Interviewer: What is the target?

Designer: A lysozyme inhibitor LprI family protein from Neisseriaceae, possibly just one domain of it. The site is a mostly helical surface with adjoining loops, mixing hydrophobic and charged side chains.

Interviewer: The target sequence is MKKALLVAAILLAGGSVYAETNIDYQSQYDQCVDRITAPYNGAIAACARSVDALVSEDLNNTYENIYNFYANDNNPYSPETARLLKASQVAYLDYRSKMCQFRNRIGAMPMDVICPMEMNIRRLRELQEYKLGQ

The starting minibinder, 64 residues long, is MDVLDRLPKDERGRREVRQEVIDFLEERSDDDDDGPLSDEDIEEIVEAVLETLLEVVERRRAQQ

Predicted complex (target, then binder):
């Protein structure tokens, strides 16, 4: 909920155009932190939350593009393919939540915002390997 | 036109992002060991976040 506030501000103008992007989100986070003279935990958290909102948008768009391709295809096996992708995304979100709660309990950094950002970056790259026409 | 396309040019959009960053930082101050943030610290963070959003918007636009 709280993390969606920056995403909501970005999406208020209707981010309806699908952007197939090769943005290096880890680099964007590193640069955000580097802009700050003394990056204490609050600063790191703000950078991570902001980058996570952006990568989450790309991740959701990439997932939806793949899902809709199979859900709308006339091939008789494509509905099951779409269902399996959806099941994998549901499982990913649950795994991410549990893993990030674990990392937040053992970490010295603000893992409640860093962990989901890092996981979403990896998941985005994973789904981009399955983008159509590869 | 989405808000990403207007963010660097729309003063209202920039104010909304600034306020959300400020709200986030104030909410977290009770959870962090760093103590209270000065106004200068907050503005530095806000500018770092805004620049990051602008760079991503520019790269997304260039890749469309």
């Amino acid at each position: 909920m709280k993390k969606a506030l920056l995403v909501a501000a970005i999406l208020l103008a209707g981010g309806s155009v699908y952007a197939e992007t090769n943005i290096d989100y880890q680099s964007q986070y590193d640069q955000c932190v580097d802009r700050i003279t003394a990056p204490y935990n609050g600063a790191i958290a703000a950078c991570a939350r902001s980058v996570d909102a952006l990568v989450s948008e790309d991740l959701n768009n990439t997932y939806e593009n793949i899902y809709n391709f199979y859900a709308n295809d006339n091939n008789p096996y494509s509905p099951e393919t779409a269902r399996l992708l959806k099941a994998s995304q549901v499982a990913y979100l649950d795994y991410r939540s549990k893993m990030c709660q674990f990392r937040n309990r053992i970490g010295a950094m603000p893992m409640d915002v860093i962990c989901p950002m890092e996981m979403n970056i990896r998941r985005l790259r994973e789904l981009q390997e399955y983008k159509l026409g590869q | 036109m989405d808000v990403l396309d207007r963010l660097p040019k729309d003063e209202r959009g920039r104010r909304e992002v600034r306020q959300e960053v400020i709200d986030f930082l104030e909410e977290r101050s009770d959870d962090d060991d760093d103590g209270p943030l000065s106004d200068e610290d907050i503005e530095e963070i806000v500018e770092a976040v805004l620049e990051t959003l602008l760079e991503v918007v520019e790269r997304r636009r260039a890749q469309q």

How are swaps in the binder judged?

Designer: Each design is compared with the best so far, the working design. All structures and outcomes are computed predictions, not laboratory measurements.

Interviewer: We begin with Pro8 to Leu, Leu37 to Arg and Ala48 to Ile. Pro8 has no steady contact, Leu37 touches target Tyr40, and Ala48 meets target Arg35 and Ile36.

Designer: The modelled interface improves, and this becomes the working design. Ile48 also reaches target Cys32, while Leu8 and Arg37 make no lasting contact. Fuller hydrophobic packing may help, though no swap is isolated.

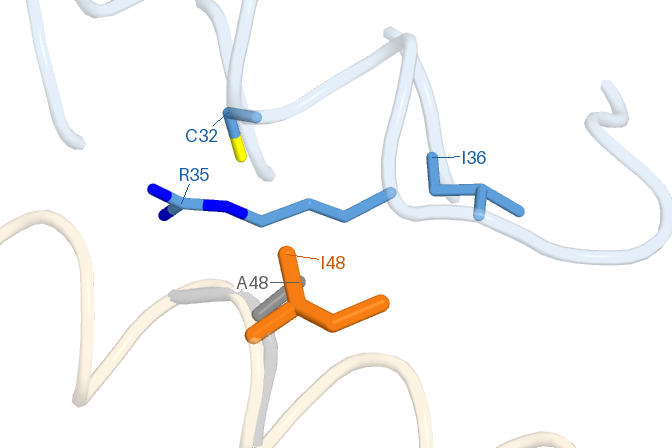
Ala48 to Ile beside target Cys32, Arg35 and Ile36, with the old side chain gray, the new orange and the target blue. Only one of the repeated predictions is pictured each time, with dashes for its possible hydrogen bonds; some don't hold up in repeat predictions, and the text doesn't count them.

Interviewer: What about Glu55 to Tyr and Gln63 to Asp? Glu55 forms a salt bridge with target Arg35; Gln63 hydrogen-bonds to target Thr21's backbone.

Designer: Predicted binding is about the same, so neither is kept. Tyr55 rests against target Gln28, and Asp63 only grazes Thr21. Binder Glu51 takes over the Arg35 bridge, perhaps compensating.

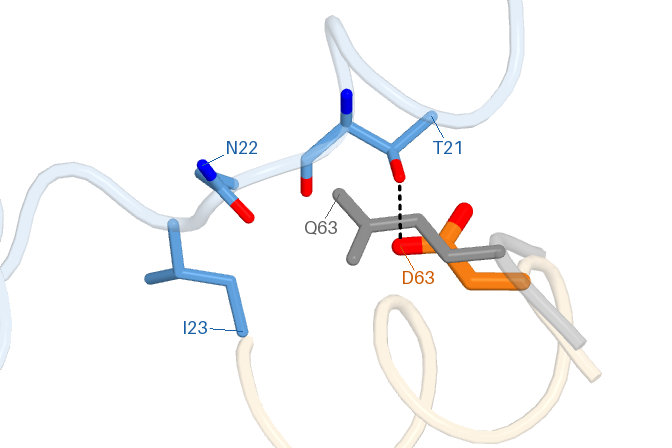
Gln63 to Asp near target Thr21, Asn22 and Ile23.

Interviewer: And Arg28 to Lys with Glu51 to Asn? Arg28 pairs with target Asp112, while Glu51 brushes target Arg35.

Designer: That design underperforms in silico and is dropped. Lys28 keeps the salt bridge and touches target Gly42, while Asn51 has no steady partner. Contacts from binder Asp2 and Leu4 also fade, but the cause is unclear.

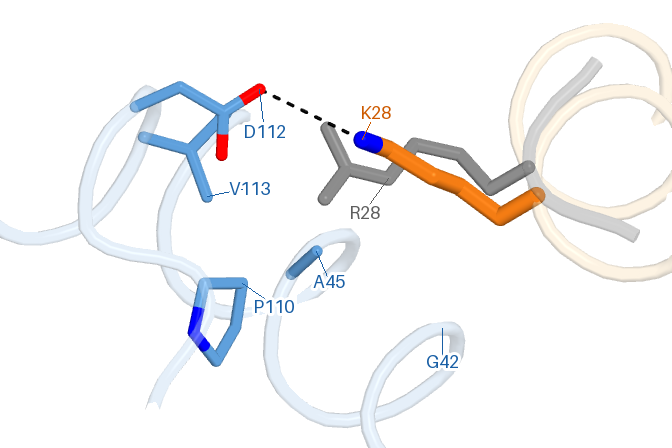
Arg28 to Lys near target Gly42 and Asp112.

Interviewer: Take Leu4 to Lys and Arg60 to Asp. Leu4 lies against target Ala53, Leu54 and Glu57. Arg60 bridges to target Glu57 and Asp58 and hydrogen-bonds to Tyr25 and Leu54's backbone.

Designer: The modelled interface holds level, and the working design stays. Asp60 loses that network, but Lys4 touches Leu54 and pairs with Asp58. One positive charge may be standing in for another.

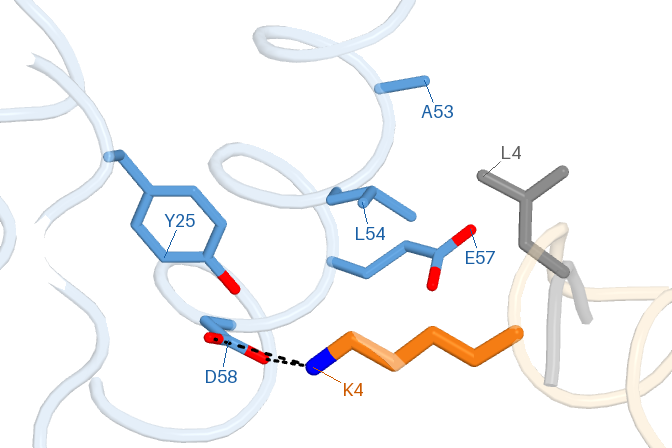
Leu4 to Lys near target Leu54, Glu57 and Asp58.

Interviewer: How about Asp33 to Leu and Glu55 to Pro? Asp33 is a loop residue without steady contacts; Glu55 has its bridge to target Arg35.

Designer: The pair is predicted to diminish binding sharply and is discarded. Neither new residue holds the target. Since tyrosine is tolerated at 55 without the bridge, I suspect proline disturbs the binder's third helix, as it lacks a backbone hydrogen-bond donor.

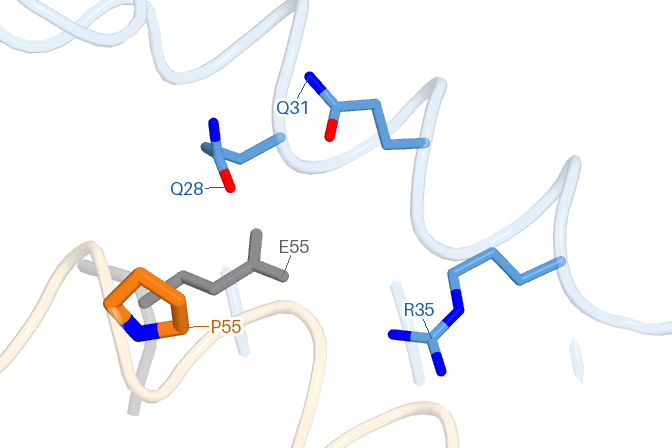
Glu55 to Pro near target Gln28, Gln31 and Arg35.

Interviewer: Consider Arg28 to Leu, at the bridge to target Asp112, and Val56 to Trp, where valine sits among target Ile23, Gln28 and Leu54.

Designer: The modelled interface deteriorates badly, so both are left behind. No reliable bound arrangement emerges, leaving no contacts to read. Tryptophan may be too bulky there, and leucine cannot bond to Asp112.

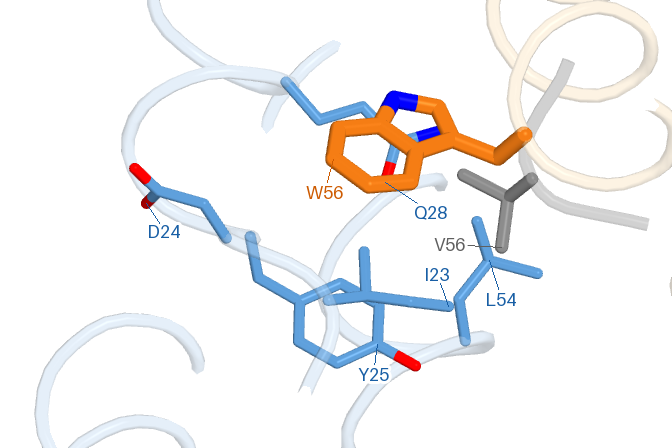
Val56 to Trp near target Ile23, Gln28 and Leu54.

Interviewer: What of Glu44 to Thr, Thr52 to His and Leu53 to His? Glu44 hydrogen-bonds to target Thr37. Thr52 skims target Gln28, Cys32, Arg35 and Val51, and Leu53 covers target Ser50 and Leu54.

Designer: This design is predicted to bind more weakly and is set aside. His52 bonds to Gln28's backbone and His53 to Ser50, but Thr44 loses Thr37. The new bonds may not repay that loss or the cost of burying polar rings.

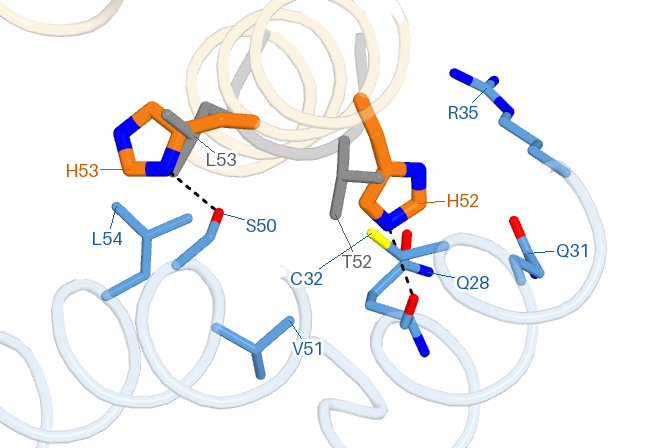
Thr52 to His and Leu53 to His near target Gln28, Arg35, Ser50 and Leu54.

Interviewer: And Asp2 to Ser with Ile48 to Leu? Asp2 hydrogen-bonds to target Asn61 but sits near the like-charged Glu57 and Asp58. Ile48 touches target Cys32, Arg35 and Ile36.

Designer: Predicted binding hardly moves, and neither is adopted. Ser2 bonds to Glu57, while Leu48 loses Cys32. Relieved repulsion might offset looser packing, or both effects could be small.

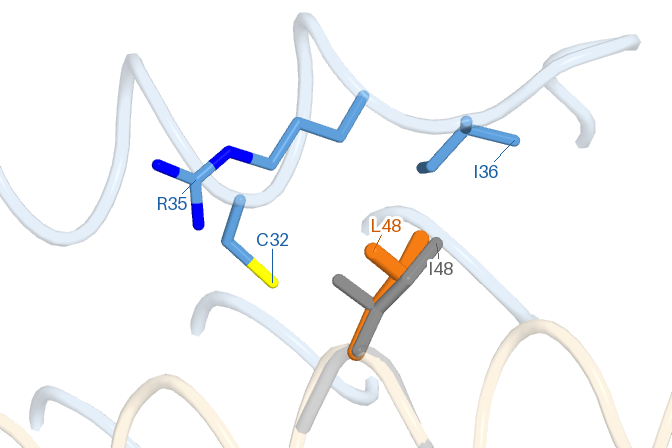
Ile48 to Leu near target Cys32, Arg35 and Ile36, with the old binder laid onto the new pose.

Interviewer: Suppose we take Met1 to Phe and Arg60 to Leu. Met1 grazes target Asn61; Arg60 has its network around target Glu57 and Asp58.

Designer: These swaps are predicted to impair binding and are not kept. Phe1 spreads over target Leu54, Glu57 and Asp58, and Leu60 touches Ile23. Unlike in the Lys4 design, no replacement positive charge arrives, which may explain the difference.

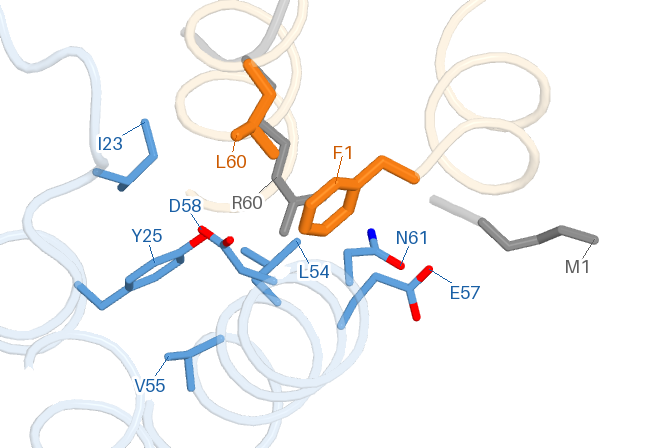
Arg60 to Leu and Met1 to Phe near target Ile23, Leu54, Glu57 and Asp58.

Interviewer: Now Arg28 to Tyr, Pro36 to Gly and Val56 to Ile. Arg28 pairs with target Asp112, Pro36 has no steady partner, and Val56 meets target Ile23, Gln28 and Leu54.

Designer: The design performs about equally in silico, so the working design stands. Tyr28 hydrogen-bonds to Asp112 and lies against target Gly42, Ala45, Met109 and Pro110, plausibly replacing the bridge. Ile56 adds target Tyr25, and Gly36 stays free.

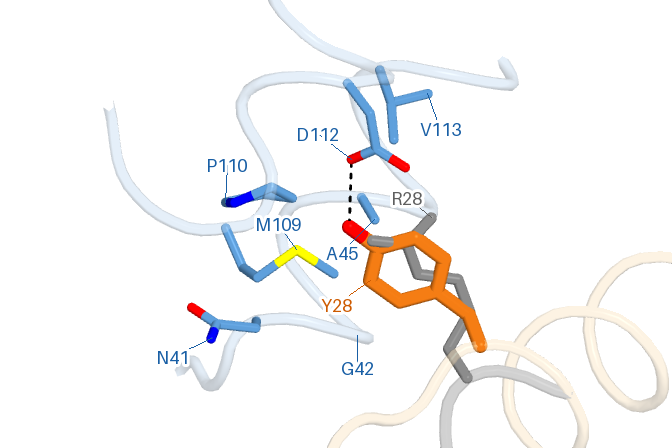
Arg28 to Tyr near target Ala45, Met109, Pro110 and Asp112.

Interviewer: How do Val3 to Met and Glu44 to Lys fare? Val3's backbone bonds to target Glu57, and Glu44 bonds to target Thr37.

Designer: They are predicted to diminish binding and are dropped. Met3 touches target Ala53 instead, and Lys44 finds no partner. Both designs replacing Glu44 lose ground, suggesting its hydrogen bonding matters, though other swaps accompany it.

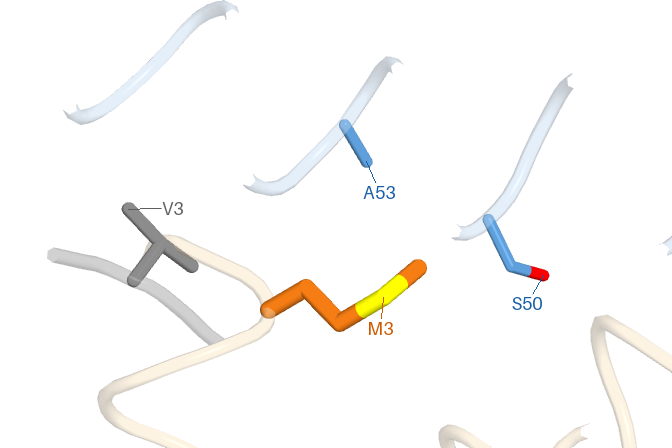
Val3 to Met near target Ser50 and Ala53, with the old binder laid onto the new pose.

Interviewer: What about Arg28 to Tyr and Pro36 to Gly, with Asp33 to Pro? Of these, only Arg28 holds the target, at Asp112.

Designer: The modelled interface is essentially unchanged, and nothing carries forward. Tyr28 again bonds to Asp112, now also touching target Asn41. Pro33 and Gly36 make no steady contact, which may be why the loop tolerates them.

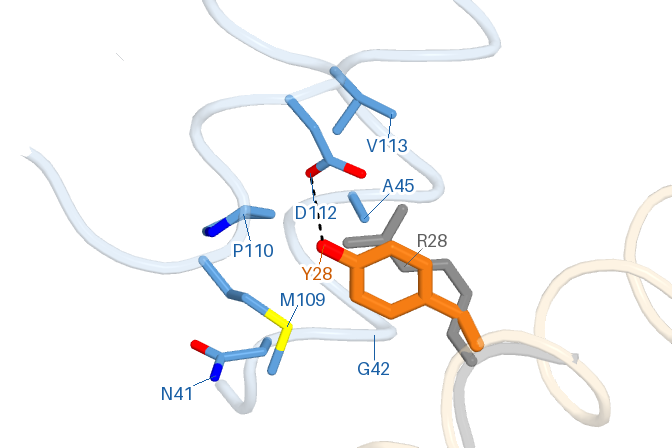
Arg28 to Tyr near target Asn41, Pro110 and Asp112.

Interviewer: And Phe24 to Leu with Val56 to Arg? Phe24 covers target Ala45, Ala46 and Arg49; Val56 contacts target Ile23, Gln28 and Leu54.

Designer: The design is predicted to bind far more weakly and is discarded. Leu24 retains only Ala46, and Arg56 loses Gln28. Leucine probably covers too little, while a long, charged side chain may fit poorly between Ile23 and Leu54.

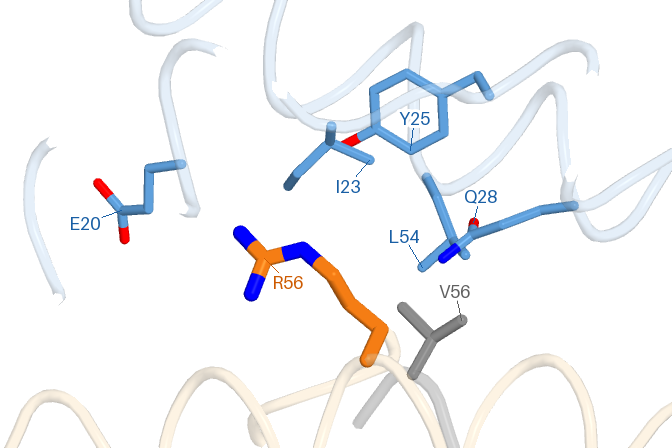
Val56 to Arg near target Ile23, Gln28 and Leu54.

Interviewer: Take Leu4 to Asn and Phe24 to Trp. Leu4 rests on target Ala53, Leu54 and Glu57, and Phe24 on target Ala45, Ala46 and Arg49.

Designer: Predicted binding stays similar, and so the working design remains. Asn4 keeps just a backbone bond to Glu57, while Trp24 covers Ala46, Arg49 and Ser50. Another aromatic ring seems acceptable, and Leu4's packing looks dispensable.

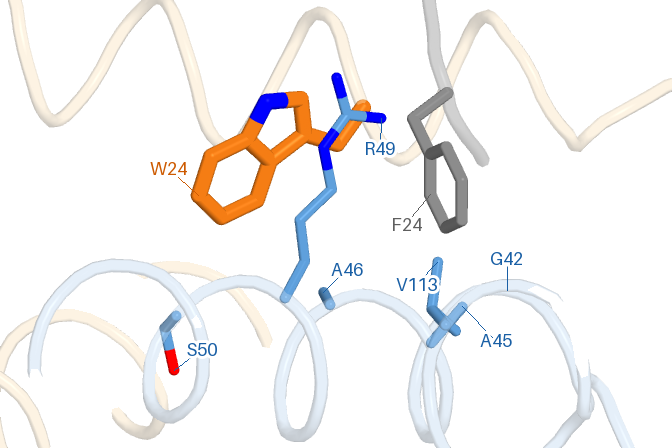
Phe24 to Trp near target Ala46, Arg49 and Ser50.

Interviewer: What happens with Gly35 to Arg and Ile48 to Tyr? Gly35 has no steady contact, and Ile48 meets target Cys32, Arg35 and Ile36.

Designer: The design underperforms severely in silico and is set aside. The binder's new arginine touches target Tyr40, and Tyr48 loses Cys32. Leu48 loses that too without a predicted penalty, so tyrosine's bulk or the loop's lost glycine flexibility seems likelier.

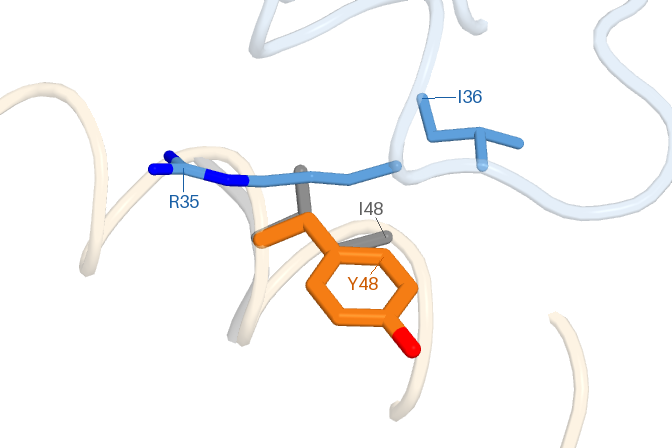
Ile48 to Tyr near target Arg35 and Ile36, with the old binder laid onto the new pose.

Interviewer: And Asp2 to Ser with Leu4 to Ser? Asp2 bonds to target Asn61 beside the acidic Glu57 and Asp58, while Leu4 rests on target Ala53, Leu54 and Glu57.

Designer: The pair is predicted to boost binding and enters the working design. Ser2 touches Glu57, Ser4 hydrogen-bonds to it through both backbone and side chain, and binder Val3 settles against Leu54. Less repulsion and added bonding plausibly help. Ser2 brings no net gain alongside Leu48, so the combination may matter.

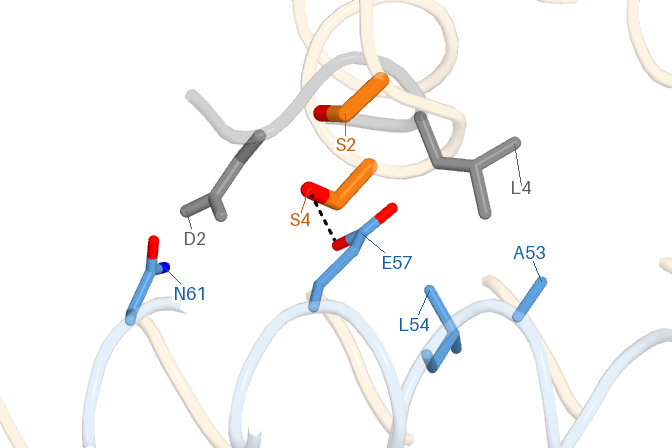
Leu4 to Ser and Asp2 to Ser near target Ala53, Leu54, Glu57 and Asn61.

Interviewer: Which design is best overall?

Designer: That one, carrying Ser2, Ser4, Leu8, Arg37 and Ile48. It outperforms the start in silico, with a confidently predicted interface. Its sequence is MSVSDRLLKDERGRREVRQEVIDFLEERSDDDDDGPRSDEDIEEIVEIVLETLLEVVERRRAQQ

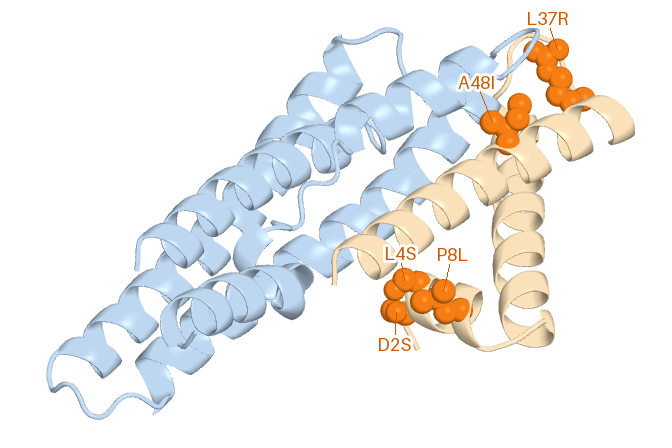
The final complex, with the target pale blue, the binder pale orange and side chains that differ from the start as orange spheres.

Interviewer: So what does this target want from a binder?

Designer: Allowing that the swaps come in groups, the predictions favor a third helix with medium-sized hydrophobic side chains: Ile48 against target Cys32, Arg35 and Ile36, Leu53 against target Leu54, and valine or isoleucine at 56. Binder position 24 suits an aromatic ring over target Ala46 and Arg49.

Around that core, they favor Glu44 bonding to target Thr37, arginine or tyrosine at 28 facing target Asp112, and a positive charge such as Arg60 near target Glu57 and Asp58. Small, neutral, polar residues at binder positions 2 and 4 suit that acidic patch.

The predictions argue against proline within the third helix, tyrosine at 48, tryptophan or arginine at 56, shrinking Phe24, and removing Glu44 or Arg60 without replacing their polar contacts.